Minibinder edits against copper resistance protein NlpE from Uruburuella suis

Target sequence: MFKFPALAAACLLAACTAAPAATGAPQADIAQADMAAPAWAGTYAGTLPCADCEGIQIRLTLQPDLHYTLSQTYLRAGGNRSASVNGQFYWTDEGQTVQLDNYADARQFQIGPGFAQAFRLDGSPSGNDARYRLQKIH

Starting binder sequence: SMEERIYIAKRYVEVLEDLIRFFEGALERYVRFRRAGDEEGAEEARQDMIDIVKMYPGTSKVFVEYLELNFP

The two are predicted to dock like this:
């Protein structure tokens, strides 16, 4: 499966707050001061099966701007190993599935209320297998 | 902030534009492989084109939901 290179747009423009919004305790039309985050945005966590270790602790953070962070810790008796990657993700399956870019090997997650269902490493969906379900922790 | 909401909306537009470029690249690879007689390369490129097109409705749906939340 071909994977897309991530094209990083300029991240945040927080510095653009020099705008006139600071000029007068604005009313309800500036009451949208905070962005309303989509329900899927946040951090999902769980432990995936590992054939040659005790498990893989995984943390997936999905941001409203379509960037992600994926952190993994391989649990091993001789010492854990950790890795973290970040990049851009895309929606497929009519907005039900997230596909990460090539930095995370185009891994997929089906998004549901308060959970993310990780696909198997062979790229097939995991259905309702509880071992592949990540819970939204915030 | 209004600026943050506008920035994120523009990010969705940028993703849609990226999908166009990715499709053009996949189509160029498809043509090149077909002309070279490389059937396996052409099939991979064709599948990439299909996968890229499938991301449009998913991204568009999530984008509409974002707009409804942040641009009432």

Every structure here is a computational estimate, as is every gain, loss or lack of change, and none was measured.

The first candidate, Tyr12Lys+Val15His, underperformed the starting design in silico by a wide margin. Both binder residues, on helix 1, had rested against the target's Leu66, and Val15 also met Gln88 and Tyr90. The variant could not be placed reliably, perhaps because charged and polar side chains suited this largely hydrophobic patch poorly.

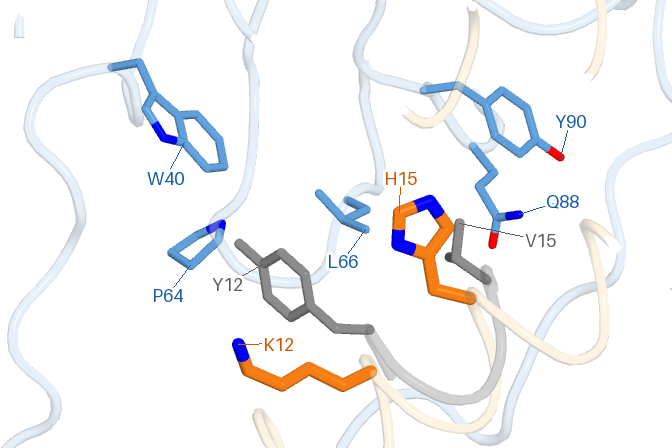
Tyr12Lys+Val15His overlaid on the earlier pose near target Leu66, Gln88 and Tyr90, with old side chains gray, new ones orange and target residues blue. Each close-up shows one of several predicted models, with close polar atoms joined by dashes; the description keeps to bonds found in a majority of the models.

With Tyr66Arg+Leu69Phe, predicted affinity fell steeply. On binder helix 2, Tyr66 had lain against the target's Met35 and Leu69 against Ala36, both in a loop. No dependable binding mode emerged. A charge beside the methionine or a bulkier ring beside the alanine could have been responsible.

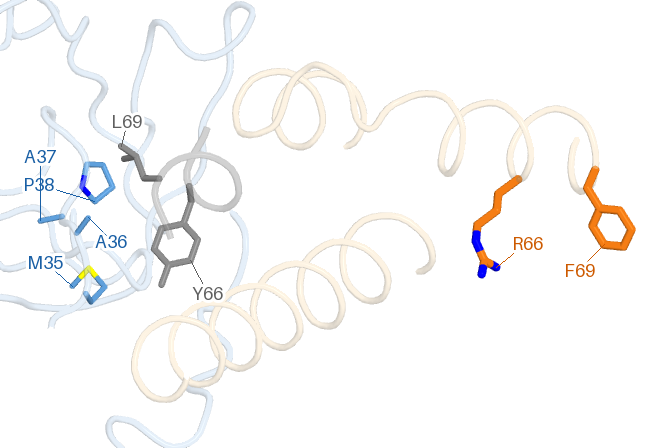
Tyr66Arg+Leu69Phe overlaid on the earlier pose near target Met35 and Ala36.

Glu4Ala+Arg5Gln also underperformed heavily in silico. These residues, early in binder helix 1, had both leaned on the target's Met35, and the variant's placement was uncertain. Long charged side chains can cover a methionine with their hydrocarbon stems, so shortening them may have removed useful contact.

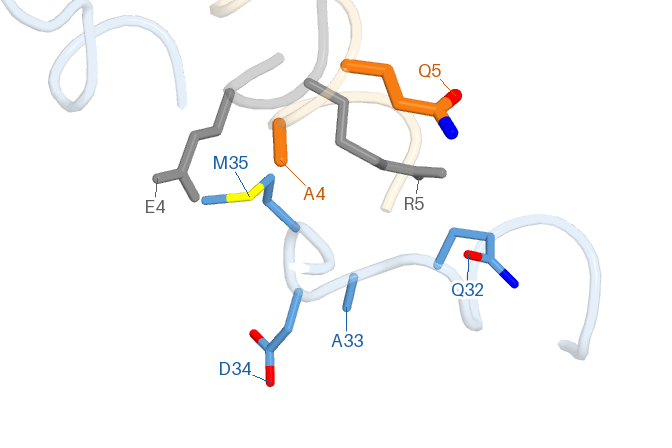
Glu4Ala+Arg5Gln overlaid on the earlier pose near target Asp34 and Met35.

Phe22Lys+Leu69Glu outperformed the starting design in silico and became the current lead. Binder Phe22 had contacted the target's Phe4 and Tyr90, whereas the lysine only grazed Tyr90. Glu69 gave up the leucine's contact with Ala36, and binder Asn70 let go of that residue too. The binder shifted, its Tyr7 gaining a hydrogen bond to the target's Asp65 and its Arg11 settling against His67. Since both edited sites lost contact, the benefit probably came from this repositioning, which could not be assigned to either edit.

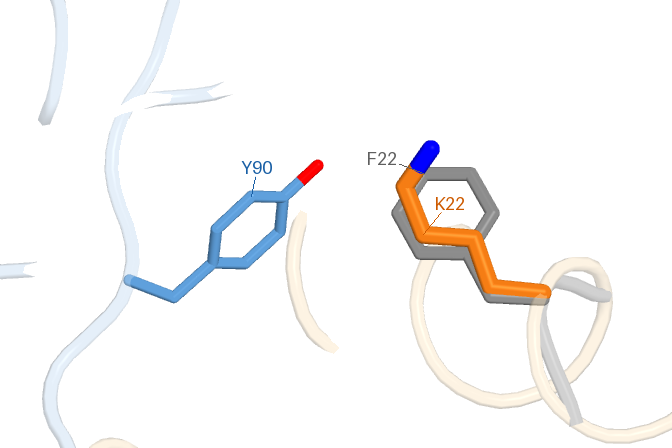
Phe22Lys near target Tyr90, with the old binder overlaid on the new pose.

Phe23Ala+Glu69Ile left predicted affinity about level, and the current lead was kept. Binder position 23 made no lasting contact with either side chain, and Ile69 merely brushed the target's Met35. In this pose, a hydrophobic residue near the end of helix 2 apparently had little to offer.

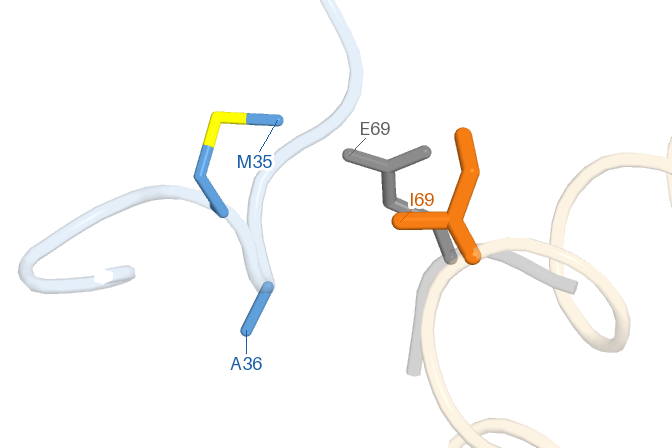
Glu69Ile near target Met35 and Ala36.

Predicted affinity fell with Lys54Trp+Gly58His. Both helix 2 positions had lightly touched the target's Trp91 and Thr92. Trp54 found no stable partner, while His58 pressed against the stretch from Trp91 to Glu94 and hydrogen-bonded to the Glu94 backbone. However, binder Thr59 lost its backbone hydrogen bond with Trp91, and Lys61 lost its bond to the Glu94 backbone. The glycine had probably allowed a close approach that the histidine obstructed.

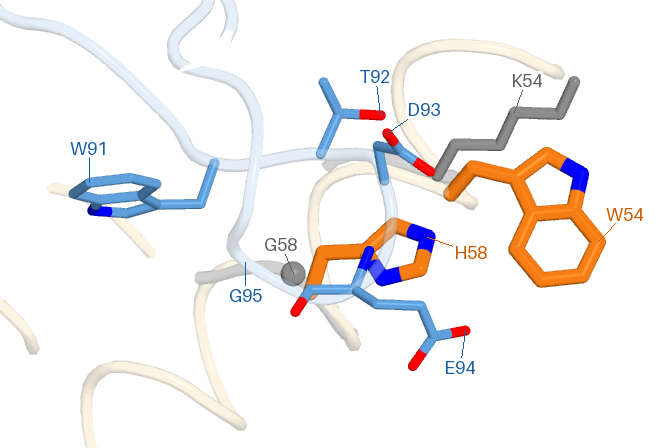
Lys54Trp+Gly58His near target Trp91, Thr92 and Glu94, with the old binder overlaid on the new pose.

Arg11Asp+Pro72Phe sent predicted affinity sharply down. Binder Arg11 had hydrogen-bonded to the target's His67, Gln88 and Asp65 backbone, while the terminal Pro72 had no regular partner. The variant had no trustworthy pose. Position 11 was the likelier cause, since aspartate lacks arginine's reach and hydrogen-bond donors and would bring a negative charge near Asp65.

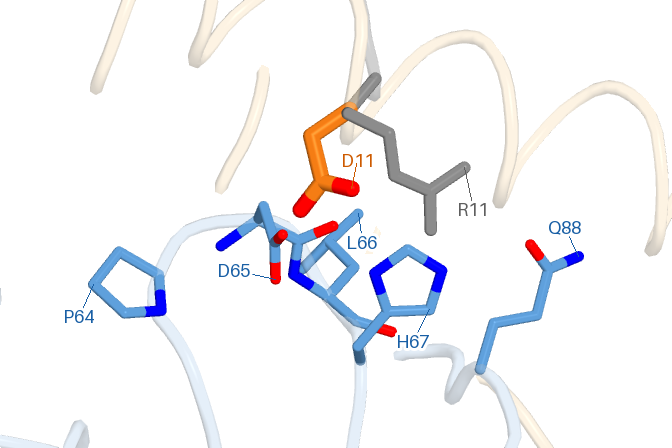
Arg11Asp overlaid on the earlier pose near target Asp65, His67 and Gln88.

Arg11Pro+Val62Leu fell far short of the current lead in silico. Its position on the target was unresolved. Proline could not supply the arginine's hydrogen bonds and tends to disrupt a helix. Binder Val62 had sat against the target's Trp40 and Trp91, where leucine may have fitted badly, so either edit could have contributed.

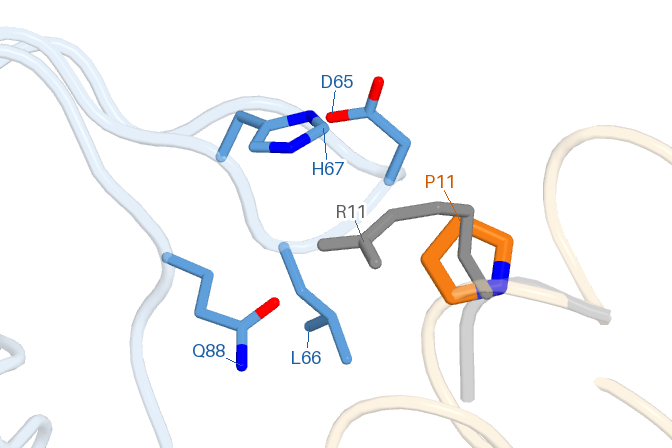
Arg11Pro overlaid on the earlier pose near target Asp65, His67 and Gln88.

A large fall in predicted affinity followed Arg5Tyr+Val62Leu. The binder adopted a different pose, in which neither new residue held on to the target. In the current lead, binder Arg5 had only skimmed the target's Ala33, whereas Val62 had met both tryptophans. This suggested a site too tight for leucine, although that edit was never tested alone.

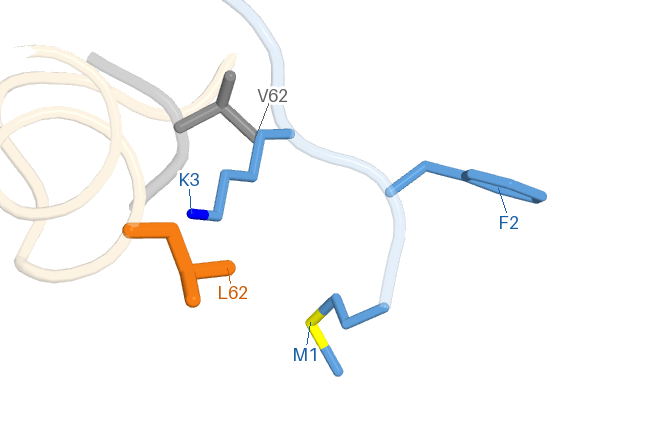
Val62Leu with target Met1, Phe2 and Lys3, the old binder overlaid on the new pose.

Phe23Tyr+Tyr56Lys performed much like the current lead in silico and was not adopted. Neither binder position engaged the target consistently before or after, which probably explained why an added hydroxyl and a new charge mattered so little.

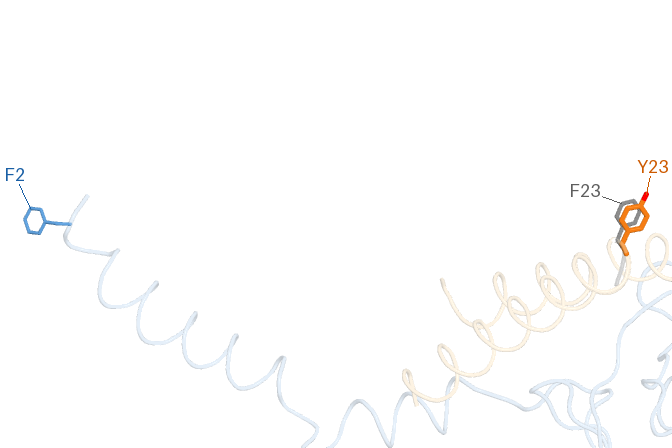
Phe23Tyr near target Phe2.

Met55Ala+Ser60Tyr underperformed in silico. Met55, on binder helix 2, had stretched across to the target's Tyr90 and Gln99, while alanine managed only faint contact with Trp91 and Thr92. Position 60 stayed clear of the target in both forms. Losing the long, flexible hydrophobic side chain was the more plausible cost.

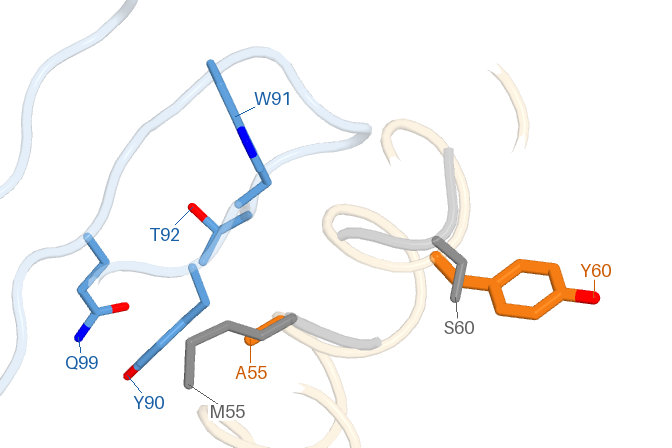
Met55Ala+Ser60Tyr near target Tyr90, Trp91, Thr92 and Gln99.

For Glu24Asp+Val62Asn, predicted affinity fell. Binder position 24 remained outside the interface. Asn62 kept the valine's contact with the target's Trp91 but lost Trp40, and neighboring binder Lys61 lost its hydrogen bond to the Glu94 backbone. Taken with the leucine candidates, this implied that the tryptophans favored a side chain both compact and nonpolar.

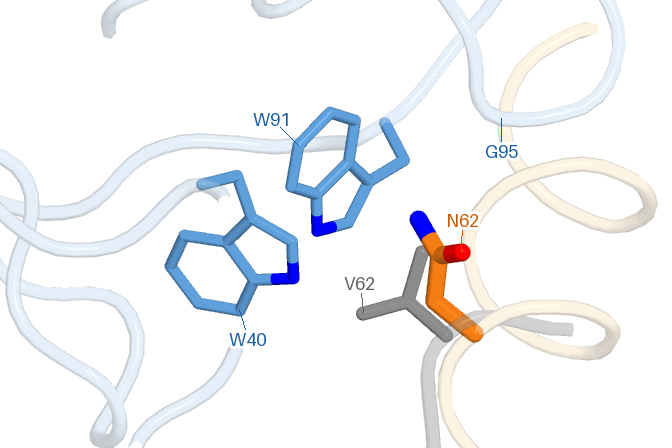
Val62Asn near target Trp40 and Trp91.

Ile8Val+Arg11Gln lowered predicted affinity. Binder Val8 preserved the isoleucine's contacts with the target's Pro64 and Asp65 and added Met35. Gln11 still lay against Asp65 but made none of the arginine's hydrogen bonds. Binder Tyr7 also lost its bond to Asp65, and Met55 parted from Gln99. New backbone-directed bonds from binder Ser1 to Ala33 and Tyr12 to Pro64 evidently did not compensate, pointing again to the value of Arg11.

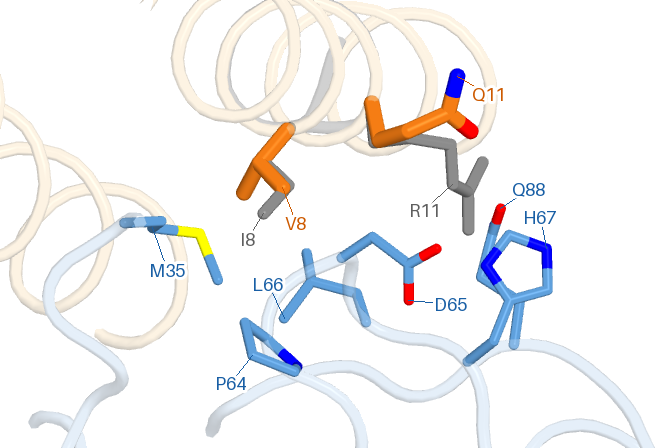
Ile8Val+Arg11Gln near target Pro64, Asp65, His67 and Gln88.

Leu19Arg+Ile20Leu underperformed severely in silico. Binder Leu19 had rested on the target's Tyr90, and Ile20 had made no sustained contact. No convincing complex was modelled. The second edit was conservative, so replacing a hydrophobic partner of the tyrosine ring with a long, charged one seemed the greater disturbance.

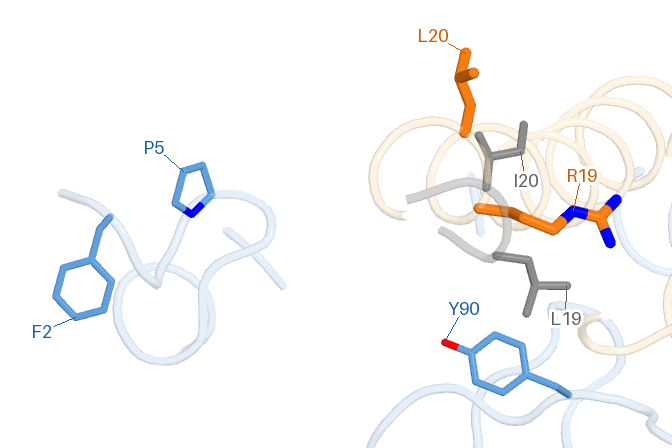
Leu19Arg+Ile20Leu near target Phe2, Pro5 and Tyr90.

Predicted affinity dropped a long way with Asp18Lys+Tyr56Phe. Asp18, on binder helix 1, had hydrogen-bonded to the target's Gln88 and Tyr90. Lysine kept only the Gln88 bond, and binder Arg11 lost its own bond to that glutamine, while Ser1 picked up the target's Ala31. Position 56 remained out of contact. The charge reversal may have upset the polar network around Gln88.

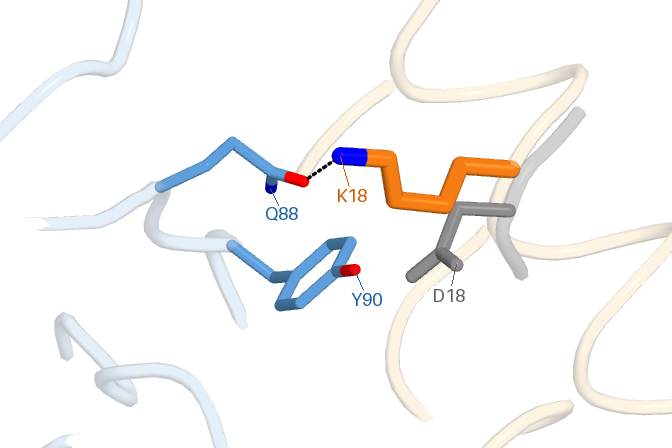
Asp18Lys near target Gln88 and Tyr90.

Gly25Glu+Asp51Gln raised predicted affinity and took over as the current lead. On binder helix 2, Asp51 had lacked a steady partner, but the longer, neutral glutamine formed a hydrogen bond with the target's Gln99. That was the most visible explanation. Position 25 stayed off the interface, though replacing a glycine may also have steadied helix 1.

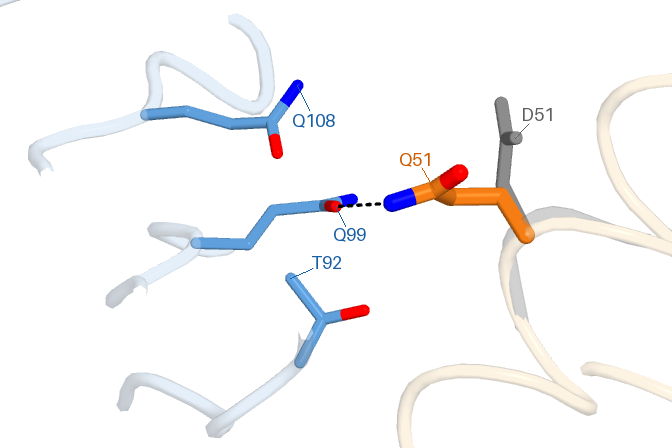
Asp51Gln near target Thr92, Gln99 and Gln108, with the old binder overlaid on the new pose.

Lys22Phe+Gln51Glu underperformed the current lead in silico. The restored binder Phe22 lay against the target's Tyr90, which lost its hydrogen bond to binder Asp18. Glu51 failed to keep the bond to Gln99, despite added binder contacts with the target's Ala33, Met35 and Ala36. Glutamate matches glutamine in length but cannot donate a hydrogen bond, so the amide itself may have mattered.

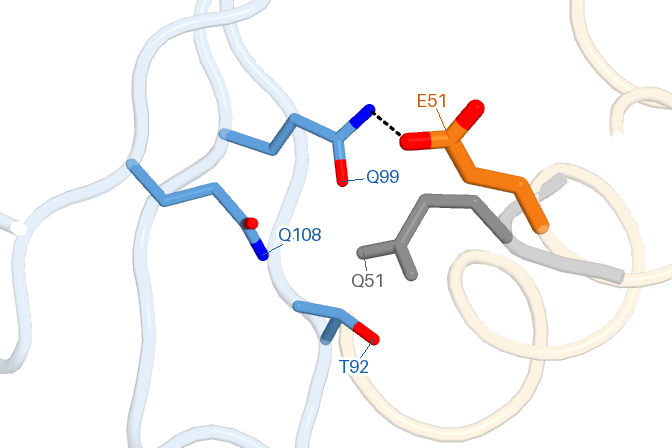
Gln51Glu near target Thr92, Gln99 and Gln108.

Lys22Phe+Pro57Glu outperformed the current lead in silico and replaced it. Binder Phe22 again made fuller contact with the target's Tyr90, and the bond from Asp18 to that tyrosine again disappeared. This time binder Gln51 was retained and gained a hydrogen bond to Thr92. Glu57 sat near the like-charged target Glu94, so its contacts did not explain the gain, but removing a proline may have regularized helix 2. The contrast with the previous candidate suggested that Gln51Glu had been costly there, without showing that Phe22 itself helped.

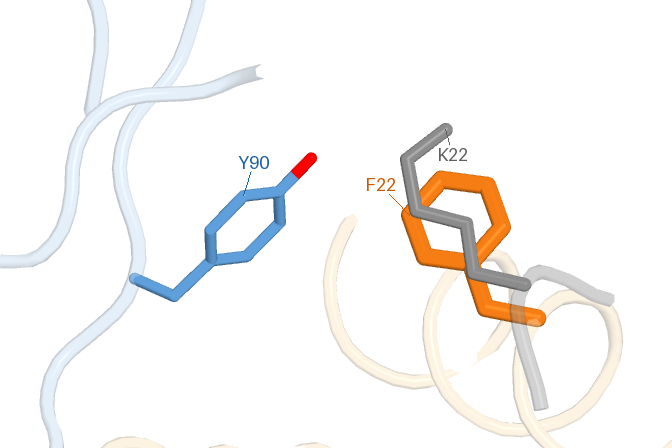
Lys22Phe near target Tyr90.

With Tyr7Phe+Asp18Met, predicted affinity fell. Lacking the hydroxyl, binder Phe7 lost the hydrogen bond to the target's Asp65 and kept only glancing contact. Met18 lay against Gln88 without the aspartate's hydrogen bond. Binder Arg11 also came away from His67, and Arg5 from Met35. Nonpolar contact appeared to be a poor substitute along this polar edge, though the two edits were not separated.

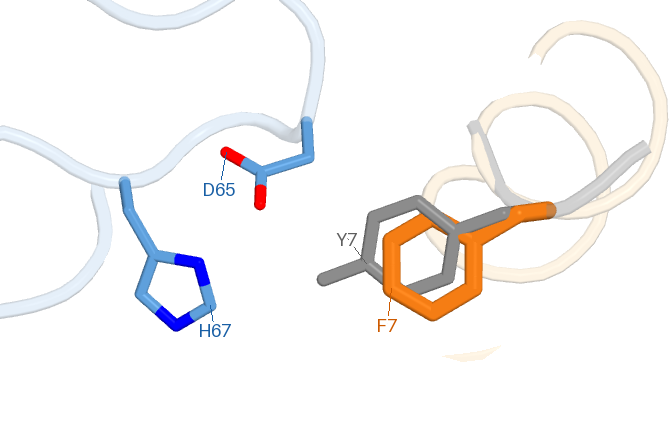
Tyr7Phe near target Asp65 and His67.

The best design overall was the one produced by Lys22Phe+Pro57Glu, which far outperformed the starting design in silico and had a confidently modelled interface. It carried Gly25Glu+Asp51Gln+Pro57Glu+Leu69Glu, with position 22 back to its original phenylalanine.

Final binder sequence: SMEERIYIAKRYVEVLEDLIRFFEEALERYVRFRRAGDEEGAEEARQDMIQIVKMYEGTSKVFVEYLEENFP

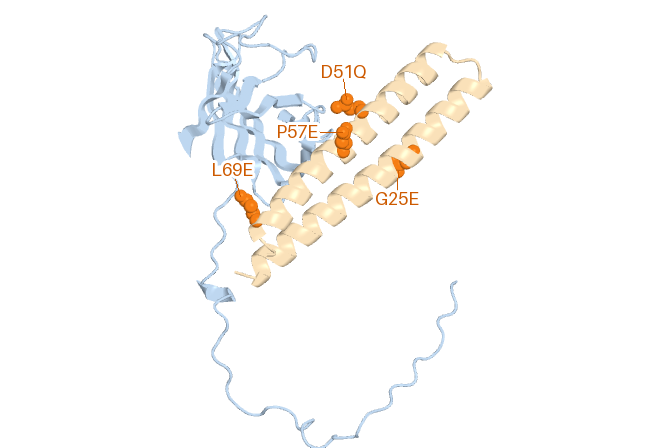
The whole final complex, with the target pale blue, the binder pale orange and side chains that differ from the start as orange spheres.

On helix 1, the predictions favored a polar network beside a hydrophobic strip. Binder Arg11 reached the target's Asp65 backbone, His67 and Gln88, supported by the Tyr7 hydroxyl at Asp65 and by Asp18 at Gln88. Binder Ile8, Tyr12, Val15 and Leu19 covered the target's Pro64, Leu66 and Tyr90, while position 22 held either phenylalanine or lysine in successive leads.

On helix 2, they favored a neutral amide at binder position 51 for the target's Thr92 and Gln99, a long hydrophobic side chain at 55 for Tyr90, and a compact valine at 62 for Trp91. Glycine at 58 seemed to leave room for binder Thr59 and Lys61 to bond to the target's backbone.

Because edits came in pairs, these preferences remained inferences. The predictions argued against replacing binder Arg11, putting charges at 12, 15 or 19, reversing the charge at 18, making 51 acidic, shortening 55, adding bulk at 58, and making 62 larger or polar. Binder positions 23 and 56 lay off the interface and appeared to leave more freedom.